Designing a minibinder against a nucleotidyltransferase substrate binding protein

The target is a nucleotidyltransferase substrate binding protein from Bacteroidota.

Target sequence: MENEDIRWVQRFNNFNKALNSLGVAIEEFREDENDEIVKVGMIKFFEMTYELAWNTMKDYYENQGETGIQGSKDAIKLSFTRGLITDAQKWFDMVDSRKLSVHTYDEDTANEVAKDIVDTYYNLFIQLQTRLQLEKLSS

Starting binder sequence: MSKNDDEDDSVRLFSKFVSRVKKVVKIVLELLSDFDSSDDDDDGELFSSFFLSLIEFLLFALRESEKQAEEEEREQ

Structure prediction before any mutation:
């Protein structure tokens, strides 16, 4: 089976690697939530995982012939409409948190983003991973 | 010196801080070893920019922590 040559599968593999690193970073953060270095590191891994997530969605639908996906909101909207994801509002909240993540030098902002990553966004990435893994196996 | 800020506690806090930076760096290095890009794909540029930004932040944080430890030593 040579599905590794498909662009969305290649990006999905990179998404999986980033998501695994984010998971490890979350566990380190939970050991000491006041550790600024670990907190910023976790947020940086979230940023990378987020970028790979929506680009994987984009590649997945472009492989099916879709055109006009011009950003993360487009990819999320289409993914919700087609049933690749649920909880569209939580994914749109993630778009806002991604914008806020450039301000991690502000402790209150970093704490808010870190809490949302741990409480909500990591689980959304896991749900996406599970769904795309099923698509990979059925292709 | 103060009961709350003796030298052993400052050294212990700095060592813990360095240990956390090393832990994040380990995660980065493991991730880098997993990304064996054979071609110029879009993710290679994403990872390069991300890793450079993260490494620069970690090096800055280490330097600031080292400066703080040195200042506490000299103020004794």
């Amino acid at each position: 089976m040579e599905n590794e040559d498909i662009r969305w599968v290649q990006r999905f593999n990179n998404f999986n690697k980033a998501l695994n690193s984010l998971g490890v970073a979350i566990e380190e953060f939970r050991e000491d939530e006041n550790d600024e270095i670990v907190k910023v590191g976790m947020i940086k891994f979230f940023e990378m995982t987020y970028e790979l997530a929506w680009n994987t969605m984009k590649d997945y639908y472009e492989n099916q012939g879709e055109t006009g996906i011009q950003g993360s909101k487009d990819a999320i909207k289409l993914s919700f409409t087609r049933g690749l994801i649920t909880d569209a509002q939580k994914w749109f909240d993630m778009v806002d948190s991604r914008k806020l993540s450039v301000h991690t030098y502000d402790e209150d902002t970093a704490n808010e983003v870190a809490k949302d990553i741990v409480d909500t966004y990591y689980n959304l990435f896991i749900q996406l991973q599970t769904r795309l893994q099923l698509e990979k196996l059925s292709s | 010196m103060s009961k709350n800020d003796d030298e052993d506690d400052s050294v212990r806090l700095f060592s813990k801080f360095v240990s956390r930076v090393k832990k994040v760096v380990k995660i980065v290095l493991e991730l880098l070893s997993d990304f064996d890009s054979s071609d110029d794909d879009d993710d290679g540029e994403l990872f390069s920019s991300f890793f450079l930004s993260l490494i620069e932040f970690l090096l800055f944080a280490l330097r600031e922590s080292e400066k703080q430890a040195e200042e506490e030593e000299r103020e004794q």

Every structure and binding outcome here is a computed prediction, with nothing measured in the laboratory.

1. What happens when the starting binder, our first reference, takes the replacements L31E, D42E and A61V? The design is predicted to bind more weakly, so the reference stands. Originally, binder Leu31 in helix 1 rests against target Lys17 and Met48, while in helix 2 Asp42 grazes target Arg7 and Arg11 and Ala61 meets target Ile37. The variant cannot be placed reliably on the target. Putting a charge beside the nonpolar Met48 is a plausible cost, but the other replacements may contribute.

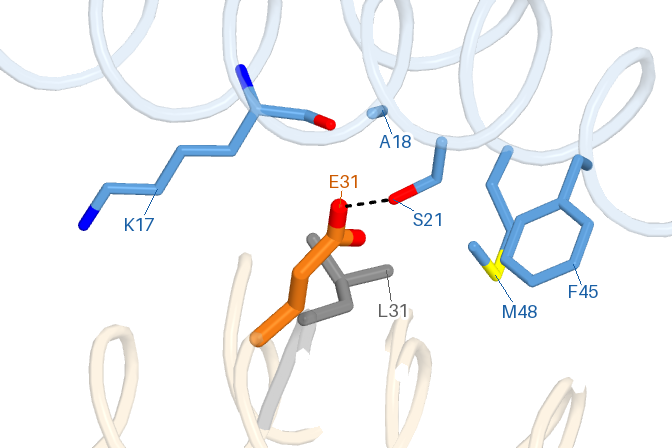
L31E near target Lys17 and Met48, with the old side chain gray, the new one orange and target residues blue. In every panel, a dashed line is a polar contact in that particular model; only those that persist from model to model count as bonds in the text.

2. How do R20W, D43Q and F57K fare together? They are predicted to be neutral and are not kept. Binder Arg20 gives up salt bridges to target Glu31 and Asp35, and Trp20 lies against a patch including target Ile37, Val38 and Phe45. Gln43 loses the aspartate's links to target Arg11 and Asn14, and Lys57 trades packing on target Ile37 and Val40 for a hydrogen bond to the backbone of target Ser101. The binder sits differently, so new contacts may offset lost ones.

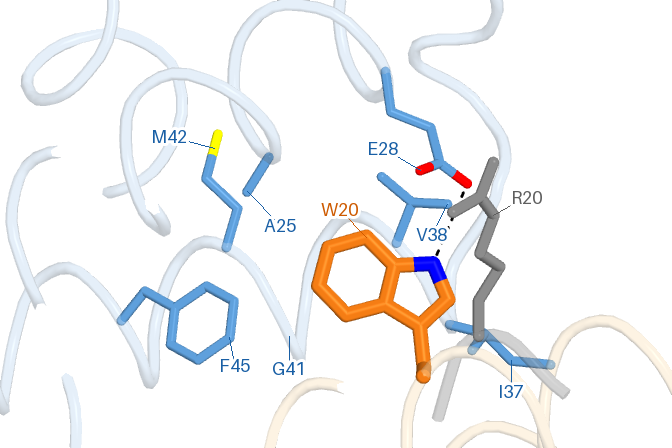
R20W near target Glu28, Ile37, Val38 and Phe45, with the old binder laid onto the new pose.

3. What does A61F do alone? Predicted binding is essentially unchanged, and alanine stays. In helix 2, binder Ala61 touches target Ile37, and the larger ring also reaches target Glu36. There seems to be room for bulk here, but little reward for it.

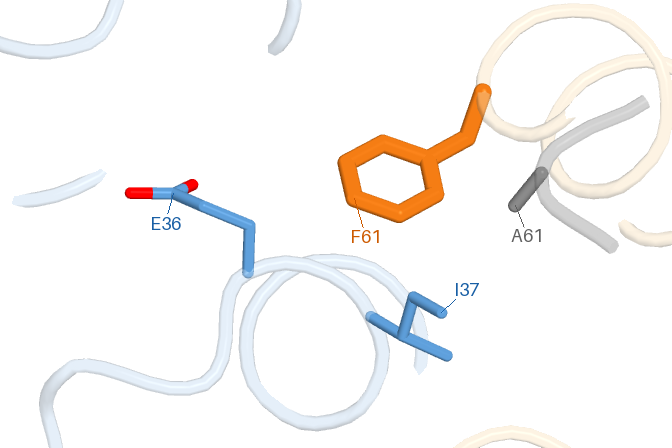
A61F beside target Glu36 and Ile37.

4. What should we expect from F35T, D42E and F47L? This set is expected to hurt and is dropped. In the reference, Phe35 of the binder's loop lies against target Asn14, and Phe47 of helix 2 covers target Asn14, Met48 and Leu52. Shrinking both rings may leave that surface poorly covered. However, the variant has no dependable modelled pose, and the longer acid at position 42 could also matter.

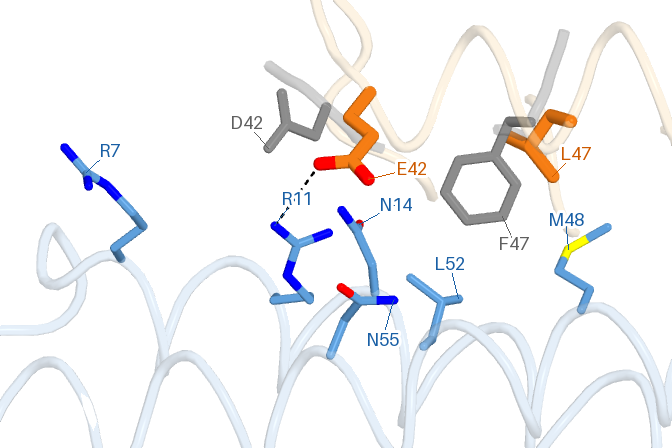
F47L and D42E with target Arg7, Arg11, Asn14, Met48 and Leu52.

5. And if the replacements are V24N, I27A and F35H? They are predicted to be deleterious, leaving the reference in place. Binder Val24 normally meets target Val38, and binder Ile27 fits among target Ser21, Val24, Ala25 and Phase45. A polar asparagine and a short alanine probably suit this largely nonpolar surface less well. The loop ring beside target Asn14 changes too, and the new arrangement is too uncertain to read contacts from.

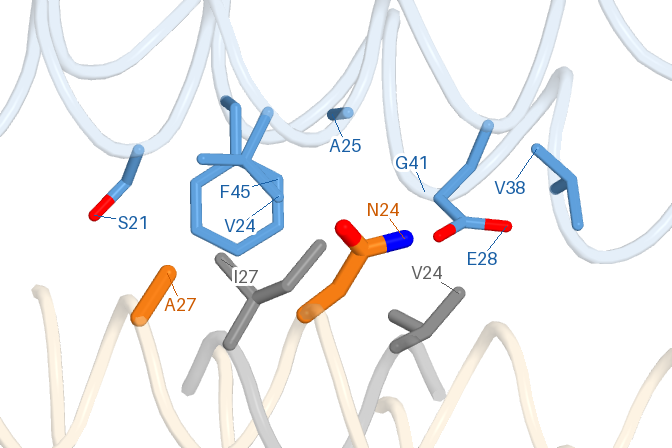
I27A and V24N near target Ser21, Ala25, Val38 and Phase45, with the variant laid onto the earlier design's pose.

6. Where does D34E leave us? It is predicted to be beneficial, and this design becomes the reference. At the end of binder helix 1, both aspartate and glutamate lean on target Lys17 and make a backbone hydrogen bond to it. Glutamate carries the same charge on a longer arm, but the unchanged contacts do not explain the gain.

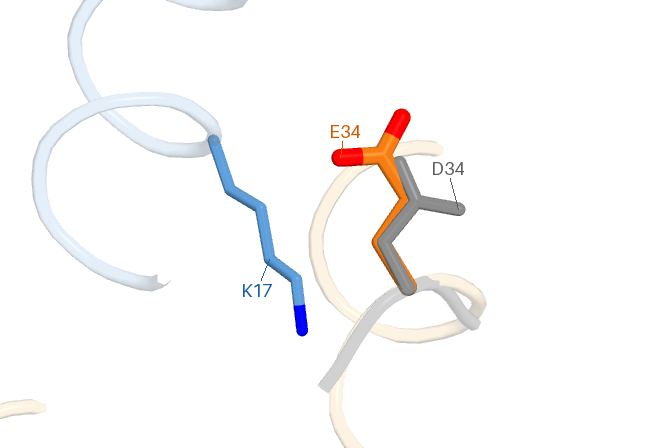
D34E beside target Lys17.

7. What comes of adding R20K, V21F and F47M? The predicted effect is neutral, so none is carried forward. Binder Lys20 still touches target Asp35 and Ile37 but lacks arginine's salt bridge to Asp35. Position 21 only brushes target Ile37 with either side chain. Met47 keeps target Met48 while losing Asn14 and Leu52, and binder Asp36 gains a backbone hydrogen bond to that Asn14, perhaps compensating.

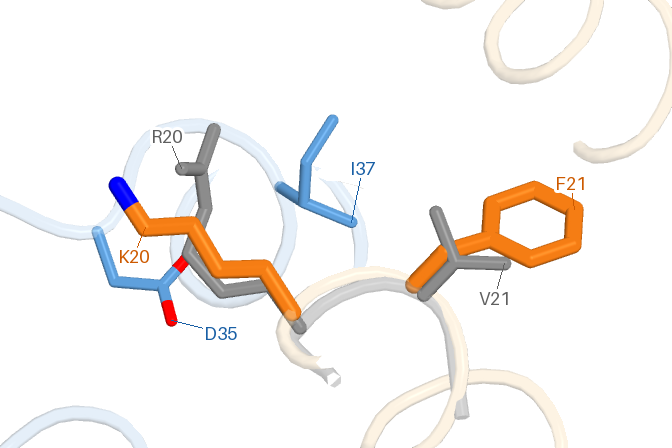
R20K and V21F near target Asp35 and Ile37.

8. How does the binder respond to D42L? It is predicted to bind far more tightly, giving a new reference. Binder Asp42, early in helix 2, forms salt bridges with target Arg7 and Arg11 before the change, whereas leucine packs against both arginines and target Gln10. Elsewhere, binder Phe57 gains target Lys44 and binder Leu31 loses target Phase45. Exposed salt bridges often contribute little because water competes for the charges, so covering the nonpolar stems of these target side chains may be worth more.

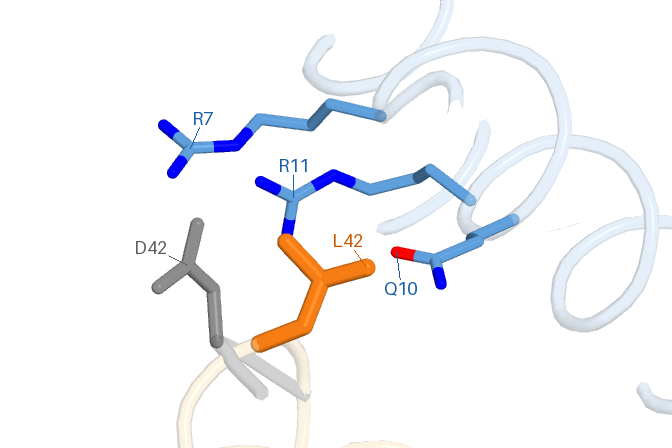
D42L among target Arg7, Gln10 and Arg11.

9. What about R20N with E66K? The pair is expected to help, and both enter the reference. In helix 1, binder Arg20 by now only rests against target Asp35 and Ile37. The shorter asparagine keeps those contacts, hydrogen bonds to Asp35 and reaches target Val38. Binder Lys23 also gains a salt bridge to target Glu31, while Leu42 leaves target Arg7. Position 66 has no lasting contact before or after, so Asn20 is the likelier contributor, though the two are not tested apart.

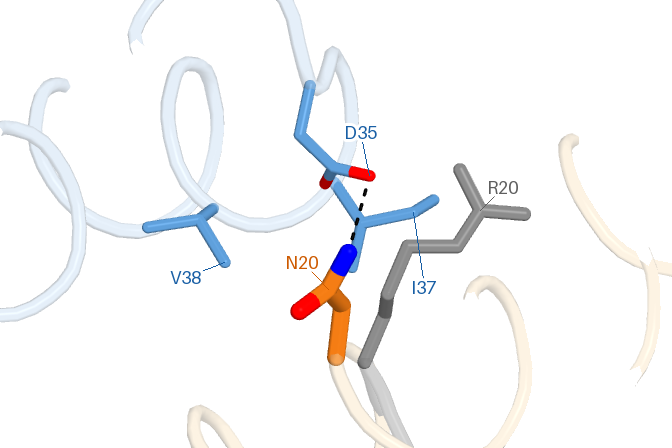
R20N with target Asp35, Ile37 and Val38.

10. What follows from I27E, D40E and D43L? Binding is predicted to be far weaker, and the design is discarded. Binder Glu27 retains only target Phase45 from isoleucine's packing partners and brings its negative charge close to target Glu28. Positions 40 and 43 both lose salt bridges to target Arg11, with Leu43 turning to target Met48 and Leu52. Binder Asp39 picks up target Arg11 and Asn14, but helix 1 loses further contacts. Repulsion and poorer packing probably both contribute, in shares we cannot separate.

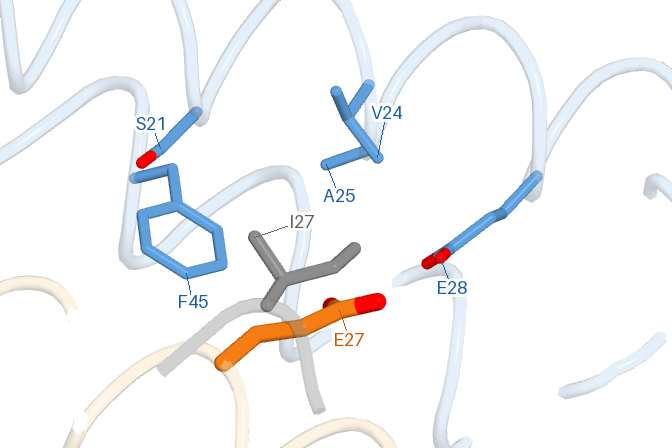
I27E near target Ser21, Val24, Ala25, Glu28 and Phase45.

11. How do D39S, L46I and E56D compare with the reference? They are predicted to be beneficial, and all are adopted. In helix 2, binder Ile46 keeps leucine's contacts with target Glu51 and Leu52 and adds Met48, so its different branching may fit better. Loop position 39 only skims the target, and position 56 stays clear of it. Binder Phe60 gains target Tyr105, while binder Lys23 loses target Glu31 and Leu54 loses its packing on target Lys44. No single replacement can take the credit.

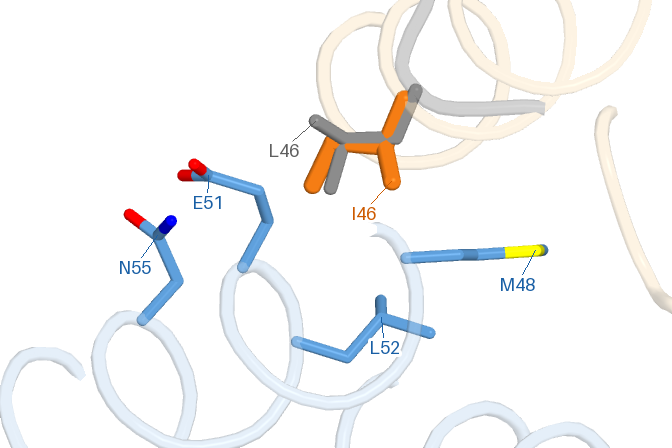
L46I beside target Met48, Glu51 and Leu52.

12. What do K23I, E64H and R74E bring? No real change in binding is predicted, and the reference holds. Binder Lys23 in helix 1 lies against target Glu28, and isoleucine keeps that contact while adding target Val38. Positions 64 and 74 engage the target in neither design. An extra nonpolar contact, it seems, need not improve a design.

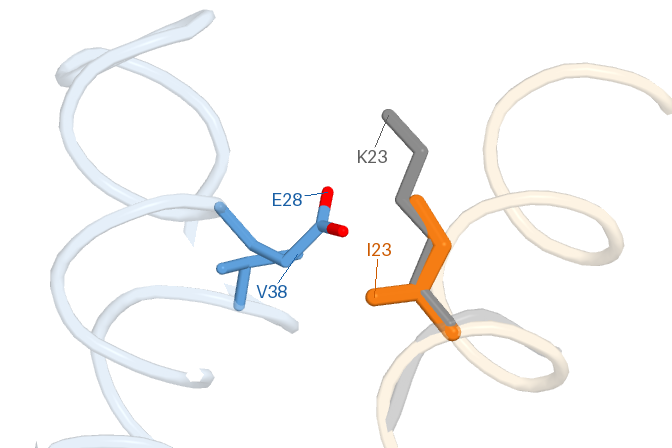
K23I next to target Glu28 and Val38.

13. What is the effect of S15R, F17N and L54M? This design is predicted to bind more tightly and takes over as the reference. Binder Leu54 in helix 2 hardly reaches target Gly41 and Lys44, whereas methionine settles against both and against Phase45. Its flexible chain may fill the space left by the tiny glycine, although the replacement is not tested alone. In helix 1, Asn17 touches target Ile37 as phenylalanine does, and position 15 has no steady partner. Binder Val21 and Ala61 regain target Ile37 and Phe57 gains target Lys44, while binder Val24 loses Ile37 and Phe60 loses target Tyr105.

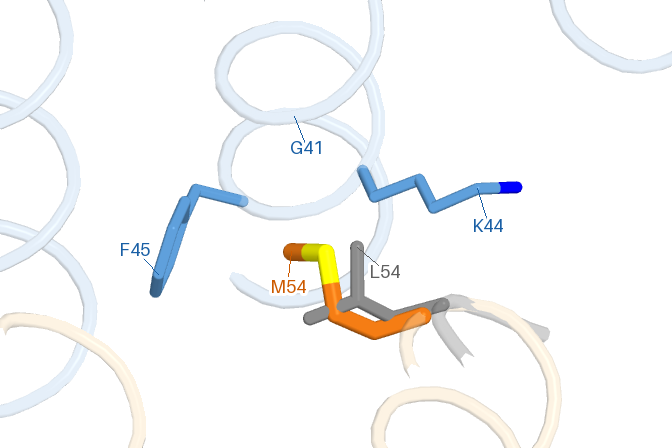
L54M with target Gly41, Lys44 and Phase45.

14. What does F57W change? It is predicted to be neutral, so phenylalanine remains. Binder Phe57 in helix 2 already covers target Ile37, Val40 and Lys44. Tryptophan adds target Glu36 and a hydrogen bond to the backbone of Ile37, and binder Lys23 pairs with target Glu31 again. These additions bring no evident benefit, perhaps because the smaller ring already supplies the useful packing.

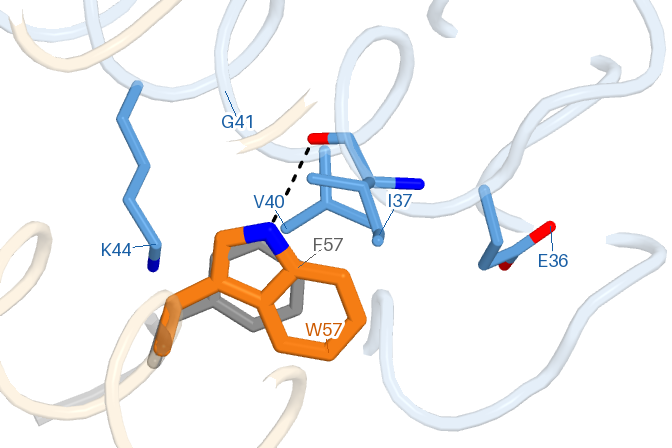
F57W among target Glu36, Ile37, Val40 and Lys44.

15. And when F57W comes with E64H? Expected binding again matches the reference, and neither is retained. Binder Trp57 makes the same contacts as in the previous design, and position 64 finds no stable partner as glutamate or histidine. Together with design 12, this suggests that the charge at position 64 matters little.

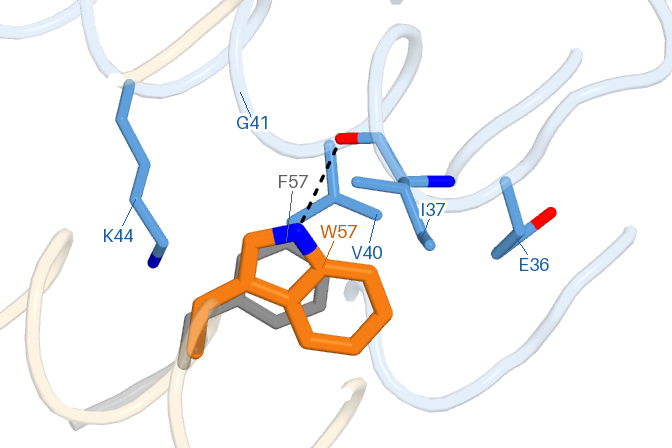
F57W in this design, with target Glu36, Ile37, Val40 and Lys44.

16. How do F35L, D36A and F51K turn out? They are expected to hurt and are set aside. In the binder's loop, Phe35 spans target Asn14, Met48 and Leu52, but leucine reaches only Asn14 and Lys17. Ala36 lacks the backbone hydrogen bond to target Asn14, and binder Asp40 loses its salt bridge to target Arg11, amid other contact shifts. The loop may therefore sit less well. Position 51 has no steady target contact either way, so any effect of lysine there is probably indirect.

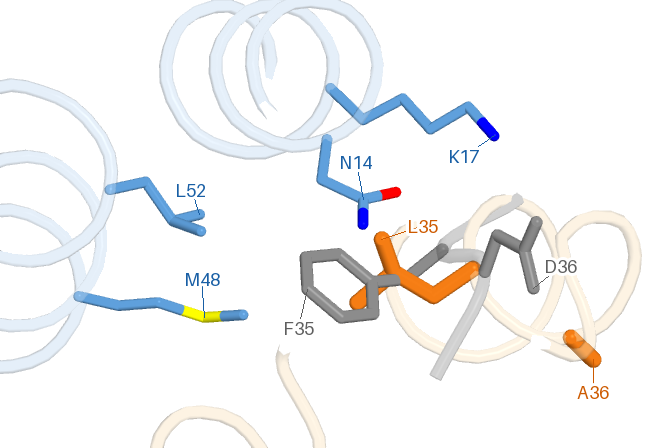
F35L and D36A near target Asn14, Lys17, Met48 and Leu52.

The best overall is design 13, which is predicted to bind far more tightly than the starting binder. It carries S15R, F17N, R20N, D34E, D39S, D42L, L46I, L54M, E56D and E66K.

Final binder sequence: MSKNDDEDDSVRLFRKNVSNVKKVVKIVLELLSEFDSSSDDLDGEIFSSFFLSMIDFLLFALRESKKQAEEEEREQ

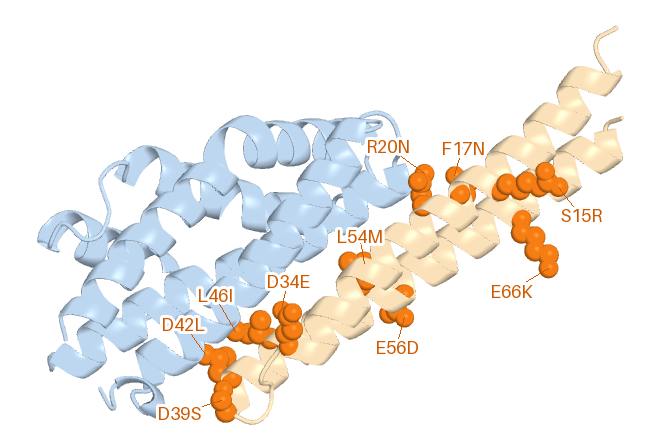
The final complex, with the target pale blue, the binder pale orange and side chains that differ from the start as orange spheres.

What, then, does this target want? The predictions favor a nonpolar binder face over target Ile37, Val38, Phase45, Met48 and Leu52. Binder helix 1 supplies Val24, Ile27, Val28 and Leu31, the loop supplies Phe35, and helix 2 supplies Ile46, Phe47, Phe50, Met54 and Phe57. The clearest single preference is for leucine over aspartate at binder position 42, beside target Arg11, and glutamate is also favored over aspartate at position 34. Around this face, the favored designs have polar partners: binder Asn20 for target Asp35, Lys23 for target Glu28, Ser53 for target Lys44, and Asp36, Asp40 and Asp43 for target Asn14 and Arg11.

The predictions disfavor designs with acids at binder positions 27 or 31, smaller or more polar residues at 24 and 27, or the loss of Phe35, although each of these warnings comes from combined replacements. Larger rings at positions 57 and 61 add contacts without improving predicted binding.